# Mutating a helical minibinder against a BON domain-containing protein

The target was a BON domain-containing protein from Nitrospirota, possibly a single domain of the full protein.

Target sequence: MLQLVNEGFVARAVDHDEMICETLVEWYSRRISLRDVSVSVRDGVAILRGRVTTNRDRALAIELAIDAGADDVQDELTLNWPLAA

Starting minibinder, 94 residues: HRRRRRERRRVIRELAEEAIELLRVMLGDDAAEEVAELERLKDSDNVDAVIYVMYLIKKHWIHRLLAGNPAAYRENRGRLRRLNRLVKELRKLR

The two are predicted to dock like this:
């Protein structure tokens, strides 16, 4: 019981959508290729918006959303392929 | 009902113990303080605290496993999926 009054927990109710969203924001921000991905989570569904340059990056963003705990993914990403000189 | 409360506490303990095992395999000593917090919480009725600590570990420590290391990510993806299932079961107990 004394351990349960840890200051790190007591003040916050856990919101599943918010926790998944915070996780994905952290994970996407750490990867250059996914830094332009915007995420919102509603009723366990991760909604992904923004731009990625390859289908591999698109697949990775979806995979990470599931691994972060989303029940499903709504993929609204657009592909913006780079133009080589 | 006392029987329901005892059963609920037992289920919380079992799910948290399985989560602790997975996290120790995935992270070794890297999240030792957070895992110790789960050890303290597993015998409580505070399922929200258990869920919160599990999310905290996932956000902070699991990213280190995944970032820049595709092989480590692939090796541990099954464990991460199982951890997510444990969170879903815990959420049913809220």
């Amino acid at each position: 019981m004394l351990q349960l009054v840890n200051e790190g927990f007591v003040a916050r109710a856990v919101d599943h959508d918010e926790m998944i969203c915070e996780t994905l924001v952290e994970w996407y921000s750490r990867r250059i290729s996914l830094r332009d991905v915007s995420v919102s989570v509603r009723d366990g569904v991760a909604i992904l918006r923004g731009r990625v340059t390859t289908n591999r990056d698109r697949a990775l963003a979806i995979e990470l959303a599931i691994d972060a705990g989303a029940d499903d993914v709504q993929d609204e990403l657009t592909l913006n392929w780079p133009l080589a000189a | 009902h006392r029987r329901r409360r005892r059963e609920r506490r037992r289920v919380i303990r079992e799910l948290a113990e399985e989560a602790i095992e997975l996290l120790r395999v995935m992270l070794g000593d890297d999240a030792a303080e957070e895992v110790a917090e789960l050890e303290r919480l597993k015998d409580s009725d505070n399922v929200d605290a258990v869920i919160y600590v599990m999310y905290l570990i996932k956000k902070h420590w699991i990213h280190r496993l995944l970032a820049g290391n595709p092989a480590a990510y692939r090796e541990n993806r099954g464990r991460l999926r199982r951890l997510n299932r444990l969170v879903k079961e815990l959420r049913k107990l809220r």

The structures and binding effects described here may be plausible, but all were computed and none was measured.

The starting design met the target mainly through its third and fourth helices. On helix 3, binder I51, Y52 and Y55 covered a hydrophobic patch formed by target F9, V14 and M19. Further along, binder K58, I62, H63 and L66 gathered around target W27, while binder K59 formed a salt bridge with target E22.

Helix 4 faced an acidic stretch. Binder Y73 hydrogen-bonded to target D67, binder R77 paired with target E63 and D67, and binder K88 paired with target D71. Near the end of the chain, binder R91 rested against target H16, and binder R94 hydrogen-bonded to the backbone of target V14.

## Round 1: Y55H

Y55H ranked higher than the starting design and became the parent sequence. The tyrosine on helix 3 had lain against target V14 and M19 and hydrogen-bonded to target H16. Histidine kept the M19 contact and bonded to target E22 instead.

The pose shifted, bringing binder D48, I51 and K58 against target V14, M19 and T23, respectively, while binder Y52 left M19. A smaller ring able to donate a hydrogen bond probably suited this boundary between hydrophobic and acidic surface.

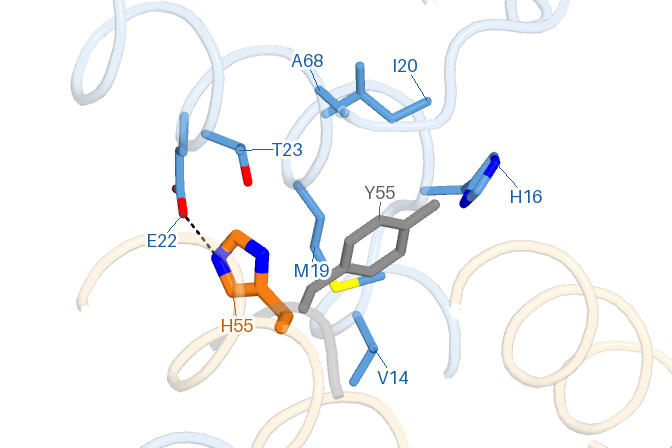
Y55H beside target V14, H16, M19 and E22, with the old side chain in gray, the new one in orange and target residues in blue. Here and below, any dashes link polar atoms that lie close in one sampled model; the text follows the consensus of the predictions, so the two can differ.

## Round 2: V87S+R94F

V87S+R94F ranked far lower than the parent sequence. Binder V87, on helix 4, had only grazed target H16, and the terminal R94 had rested on target V14. Neither replacement held a lasting contact. The binder shifted, gaining a hydrogen bond from its R91 to target H16 but losing the contacts of its D48 and K58 with target V14 and T23. Either mutation could have caused the drop.

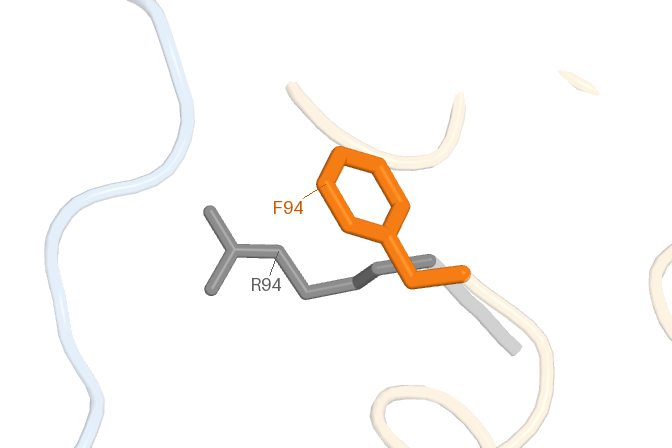
R94F, with the old binder laid onto the new pose and no target residue near enough to draw.

## Round 3: H63L

With H63L, the design ranked lower. The histidine on helix 3 had leaned on target R30, whereas leucine met target I62 and E63 in a different pose altogether. A hydrophobic side chain here may have encouraged a competing, less favorable arrangement.

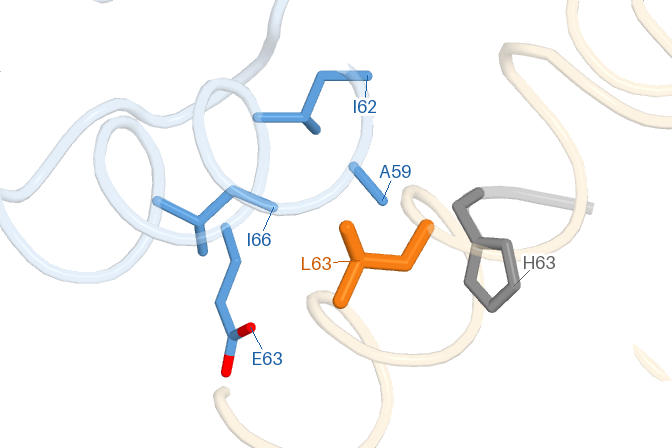
H63L near target A59, I62, E63 and I66, with the old binder laid onto the new pose.

## Round 4: E37D

E37D left the ranking about level and was not kept. The glutamate on helix 2 had no stable partner on the target, while the shorter aspartate touched target L2 and L4. Meanwhile, binder D48 and R94 left target V14, and binder K58 left target T23, so the gains and losses may have cancelled.

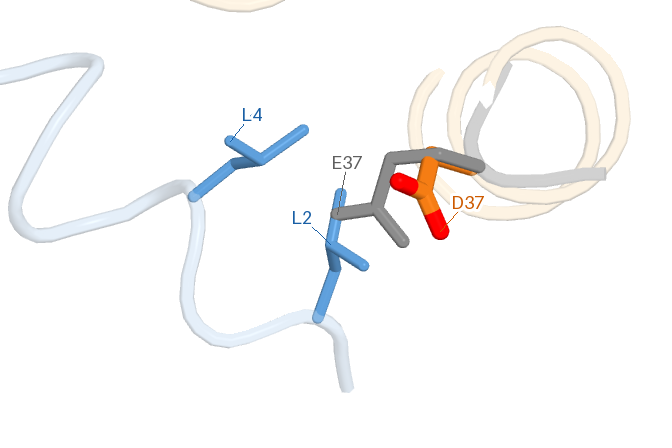
E37D beside target L2 and L4.

## Round 5: Y52R

Y52R sent the design far lower in the ranking. In the parent sequence, this helix 3 tyrosine lay against target L2. Arginine settled on target V10 and V14 as the pose shifted, and binder K58 came away from target T23 and W27. A charged group was probably a poor substitute for an aromatic ring among these nonpolar loop residues.

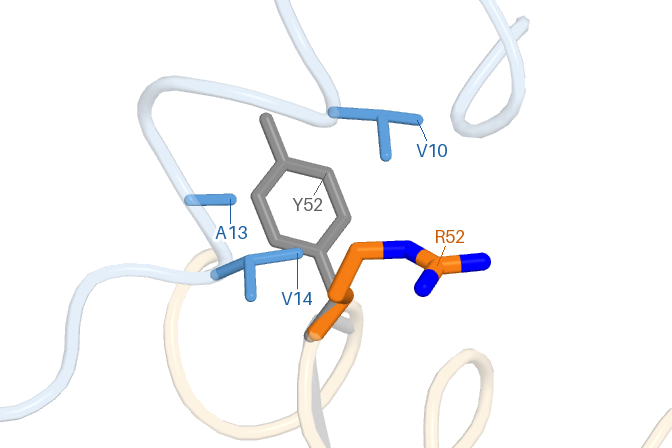
Y52R near target V10, A13 and V14, with the old binder laid onto the new pose.

## Round 6: K59E+H60Y

The double mutation K59E+H60Y ranked far lower. Binder K59 had stretched across target E22, T23 and E26 and formed a salt bridge with E22, while binder H60 only brushed E26. The mutant could not be placed reliably, so its contacts were unknown. Repulsion between the new glutamate and the target's glutamates was a reasonable explanation, although H60Y may also have contributed.

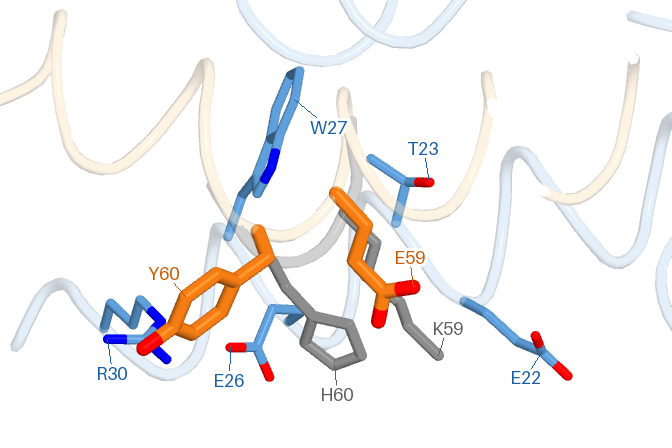
K59E+H60Y with target E22, T23, E26, W27 and R30.

## Round 7: K59F

K59F ranked lower than the parent sequence. Phenylalanine still covered target T23 and E26 but gave up the contact and salt bridge with target E22. In the shifted pose, binder H55 bonded to target H16 and binder I51 lost target M19. Nonpolar bulk apparently could not replace a positive charge on this acidic face.

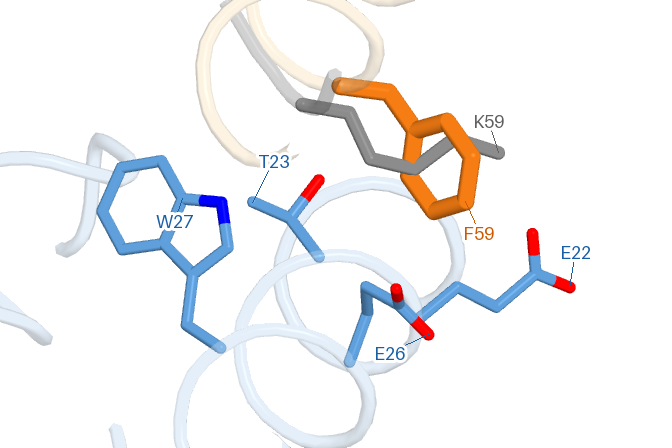
K59F beside target E22, T23, E26 and W27.

## Round 8: Y73R+L80V

Y73R+L80V ranked higher, and both mutations joined Y55H in the parent sequence. On helix 4, binder Y73 had touched and hydrogen-bonded to target D67, but arginine found no persistent partner. At binder position 80, valine kept leucine's contact with D67.

Elsewhere, binder E34, Y52 and H63 picked up target L2, V14 and W27, respectively, while contacts from binder K58, N84 and R94 to target T23, G69 and V14 lapsed. Extra positive charge near the acidic target helix may have helped, as may the smaller side chain at position 80. The contacts did not settle which mutation mattered.

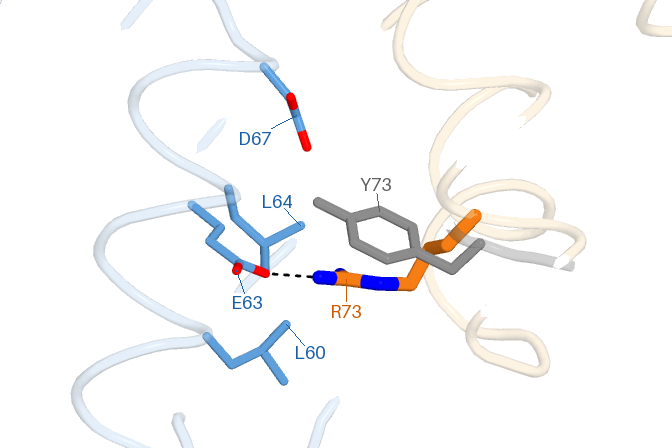
Y73R with target L60, E63, L64 and D67.

## Round 9: K59Y

Against the new parent sequence, K59Y ranked far lower. Tyrosine lay over target E22, T23 and E26 as lysine had, but without the salt bridge to E22 or the backbone hydrogen bond with target W27. Binder H55 also lost its bond to E22. Covering the same surface seemed to count for little without those polar interactions.

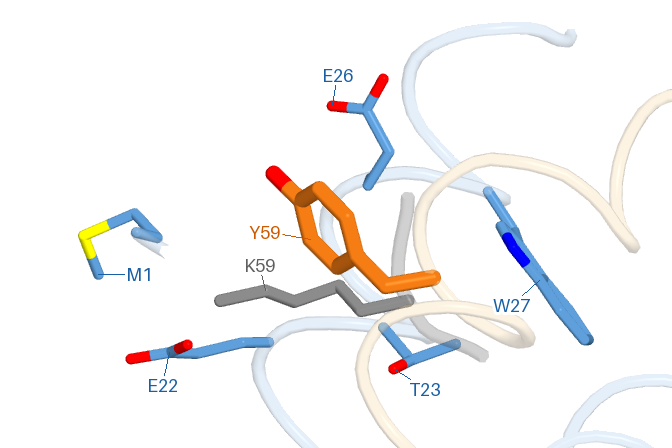
K59Y among target M1, E22, T23, E26 and W27.

## Round 10: K59A

K59A also ranked far lower. Alanine retained the backbone hydrogen bond with target W27 and a contact with target T23, but it no longer reached target E22 or E26. Binder H55 again let go of E22. Since the backbone bond survived, the result pointed to the lysine side chain, with its length and charge, as the important feature.

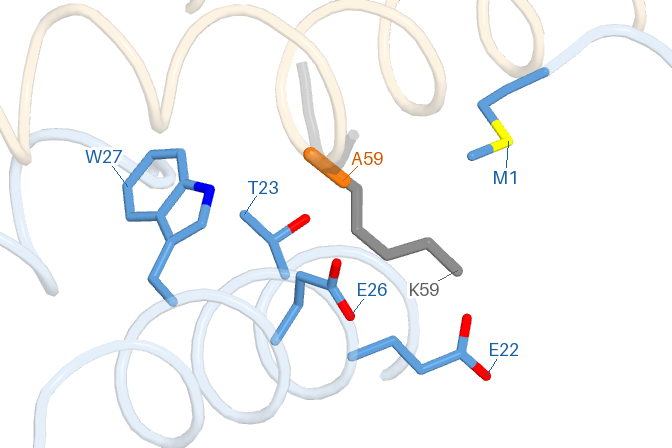
K59A among target M1, E22, T23, E26 and W27.

## Round 11: K59A+H63L

Combined as K59A+H63L, these mutations ranked far lower than the parent sequence. Alanine lost the salt bridge to target E22 and only skimmed target T23 and W27. Leucine lay against target E26, W27 and R30 but could not reproduce histidine's hydrogen bond to R30. K59A had already caused a large drop alone, and the added hydrophobic surface did not rescue it.

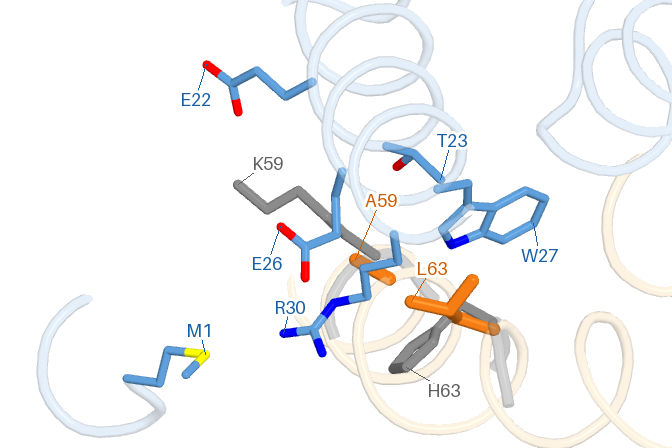
K59A+H63L with target E22, T23, E26, W27 and R30.

## Round 12: H55L

The H55L variant ranked lower. Leucine preserved the contact with target M19 but had no polar group to offer target E22. Binder Y52 moved onto target V10 and M19, while binder I51 left M19. Histidine had now outranked both tyrosine and leucine, plausibly because it alone combined contact with M19 and a hydrogen bond to E22.

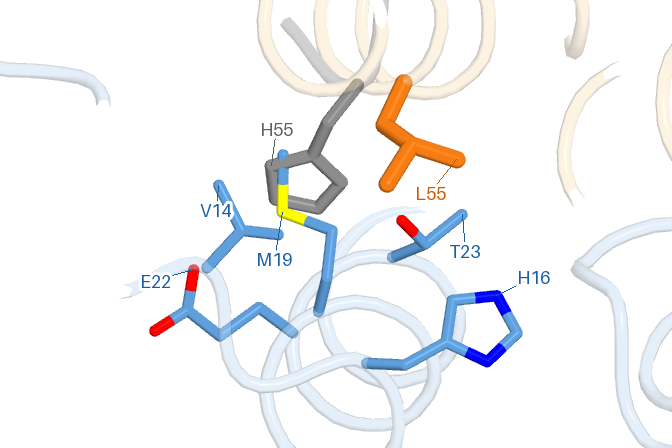
H55L beside target V14, H16, M19, E22 and T23.

## Round 13: I62V

I62V made little difference to the ranking, and the parent sequence stayed. By this stage, binder I62 on helix 3 made only glancing contact with target W27, and the shorter valine made none that lasted. Binder E34 also lost target L2. Neither contact appeared to carry much weight.

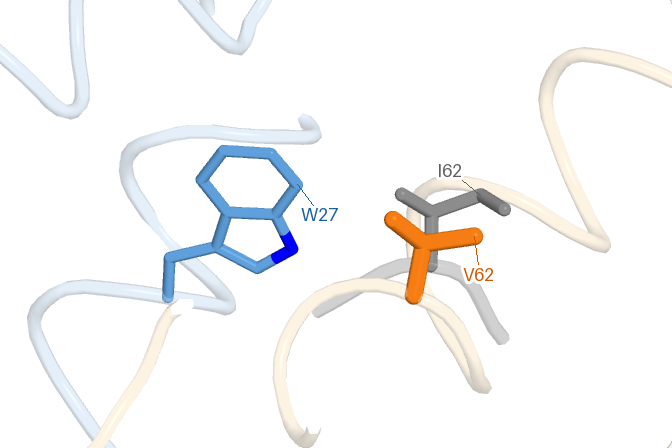
I62V next to target W27.

## Round 14: R73Y+R94Q

R73Y+R94Q came out lower in rank. Neither arginine had been steadily engaged with the target. The restored tyrosine regained its hydrogen bond to target D67, and glutamine just reached target V14. However, binder H55 lost its bond to target E22, and binder L66 slipped off target L64 and D67. The result was consistent with a benefit from arginine at position 73, but the accompanying R94Q left that unproven.

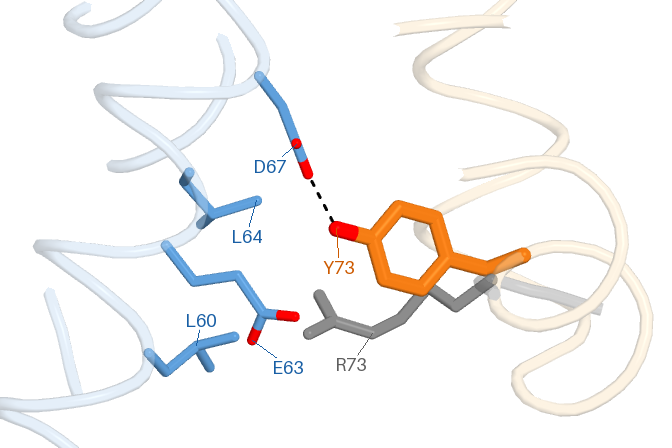
R73Y with target L60, E63, L64 and D67.

## Round 15: H63N

H63N ranked about even with the parent sequence and was not adopted. Histidine had touched target W27 and R30 and hydrogen-bonded to R30, while asparagine kept only the W27 contact. The bond to R30 therefore looked dispensable. Alongside the lower rank of leucine in round 3, this suggested that polarity mattered more here than a particular partner.

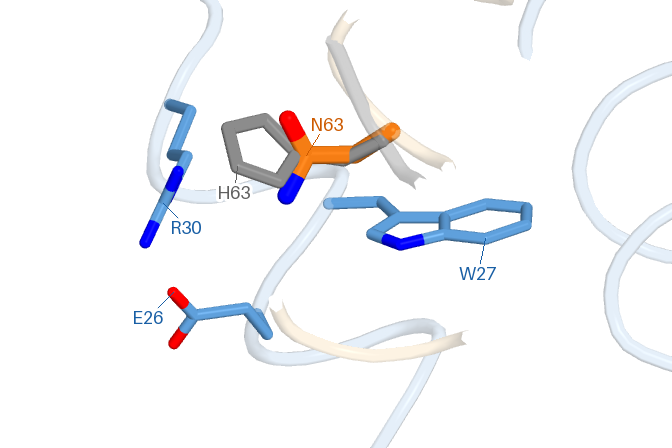
H63N near target E26, W27 and R30.

## Round 16: R81Q

The ranking was essentially unchanged by R81Q, so arginine stayed. On helix 4, it had formed a salt bridge with target D67, which glutamine did not replace with any steady contact. Binder R77 also paired with D67 in the parent sequence, which may have made this bridge redundant.

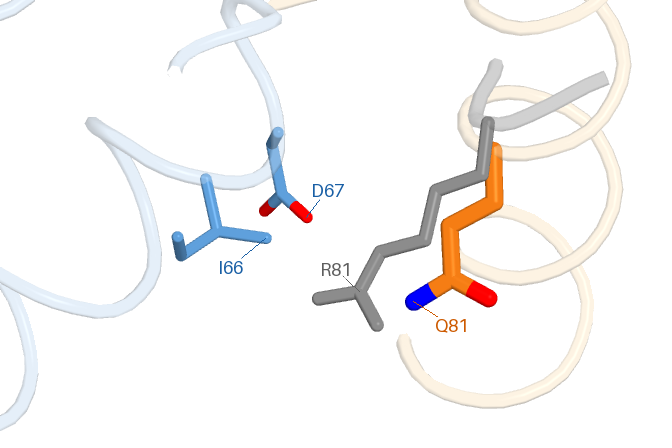
R81Q near target I66 and D67.

## Round 17: L56T

L56T moved the design lower in the ranking. The leucine on helix 3 had only grazed target L2, and threonine held no contact. Binder R91 also lost its hydrogen bond to the backbone of target V14. These small changes did not clearly explain the result, though a β-branched threonine may have made the helix less stable.

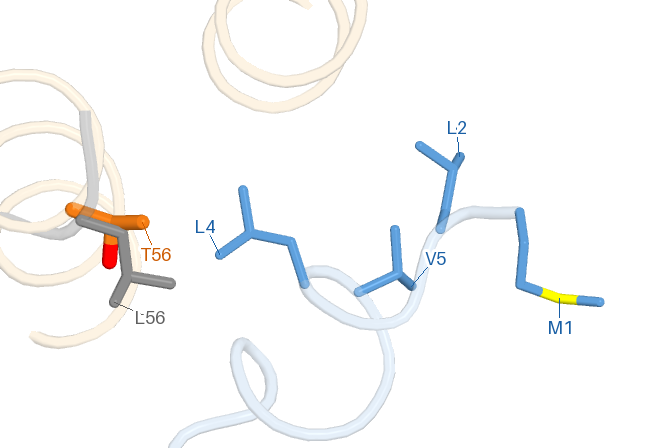
L56T with target M1, L2, L4 and V5.

## Round 18: N46D+V53N

N46D+V53N ranked far lower. Binder position 46, in a loop, had no regular target contact before or after. On helix 3, binder V53 had lightly touched target V5, and asparagine lost even that. The pose shifted, breaking the bond from binder H55 to target E22 and parting binder L66 from target W27. A polar residue at 53 or a new charge at 46 might have disturbed how helix 3 sat, but their effects could not be separated.

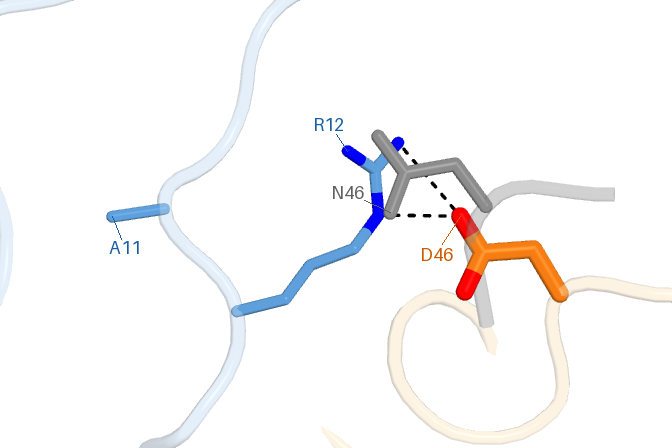
N46D near target A11 and R12.

## Round 19: S44A+I62V

S44A+I62V ranked on a par with the parent sequence and was not carried forward. Neither serine nor alanine at binder loop position 44 engaged the target. Valine again gave up the faint contact with target W27, and binder E34 again left target L2. Both positions seemed tolerant of these small changes.

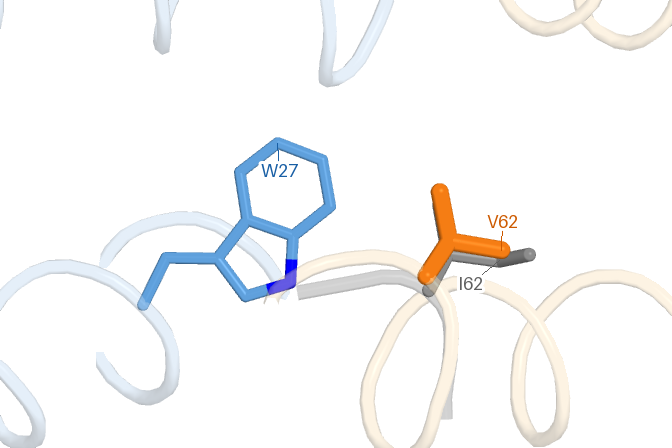
I62V beside target W27.

## The final design

The best design was the parent sequence from round 8, carrying Y55H+Y73R+L80V. It ranked far higher than the starting design, and its interface was predicted with confidence.

Final sequence: HRRRRRERRRVIRELAEEAIELLRVMLGDDAAEEVAELERLKDSDNVDAVIYVMHLIKKHWIHRLLAGNPAARRENRGRVRRLNRLVKELRKLR

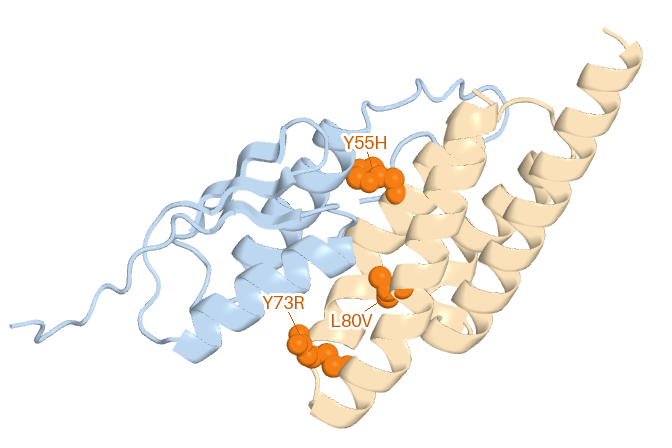
The whole final complex, with the target in pale blue, the binder in pale orange and the side chains of Y55H+Y73R+L80V as orange spheres.

## What this target wants from a binder

The predictions most clearly favored a helix 3 that engaged target E22 from both position 55 and position 59. Lysine at 59 outranked phenylalanine, tyrosine and alanine, suggesting a need for a long, positively charged side chain. At 55, they preferred histidine, which could touch target M19 while bonding to E22. Nearby, they favored tyrosine over arginine at binder position 52 and leucine over threonine at 56. Binder K58 and L66 flanked target W27 in the final model, though neither was varied, and binder position 63 accepted a polar histidine or asparagine.

On helix 4, the favored design set binder R77 against target E63 and D67, and binder K88 against target D71, although these pairings were also untested. Arginine at 73 and valine at 80 were favored as a pair. The salt bridge from binder R81 appeared optional, and binder positions 37, 44 and 62 tolerated conservative mutations.

The predictions argued against removing the positive charge at binder position 59, placing leucine at 55 or 63, or putting arginine against the hydrophobic patch from position 52. They also disfavored V87S+R94F and N46D+V53N, so residues with little direct target contact were not necessarily safe to change.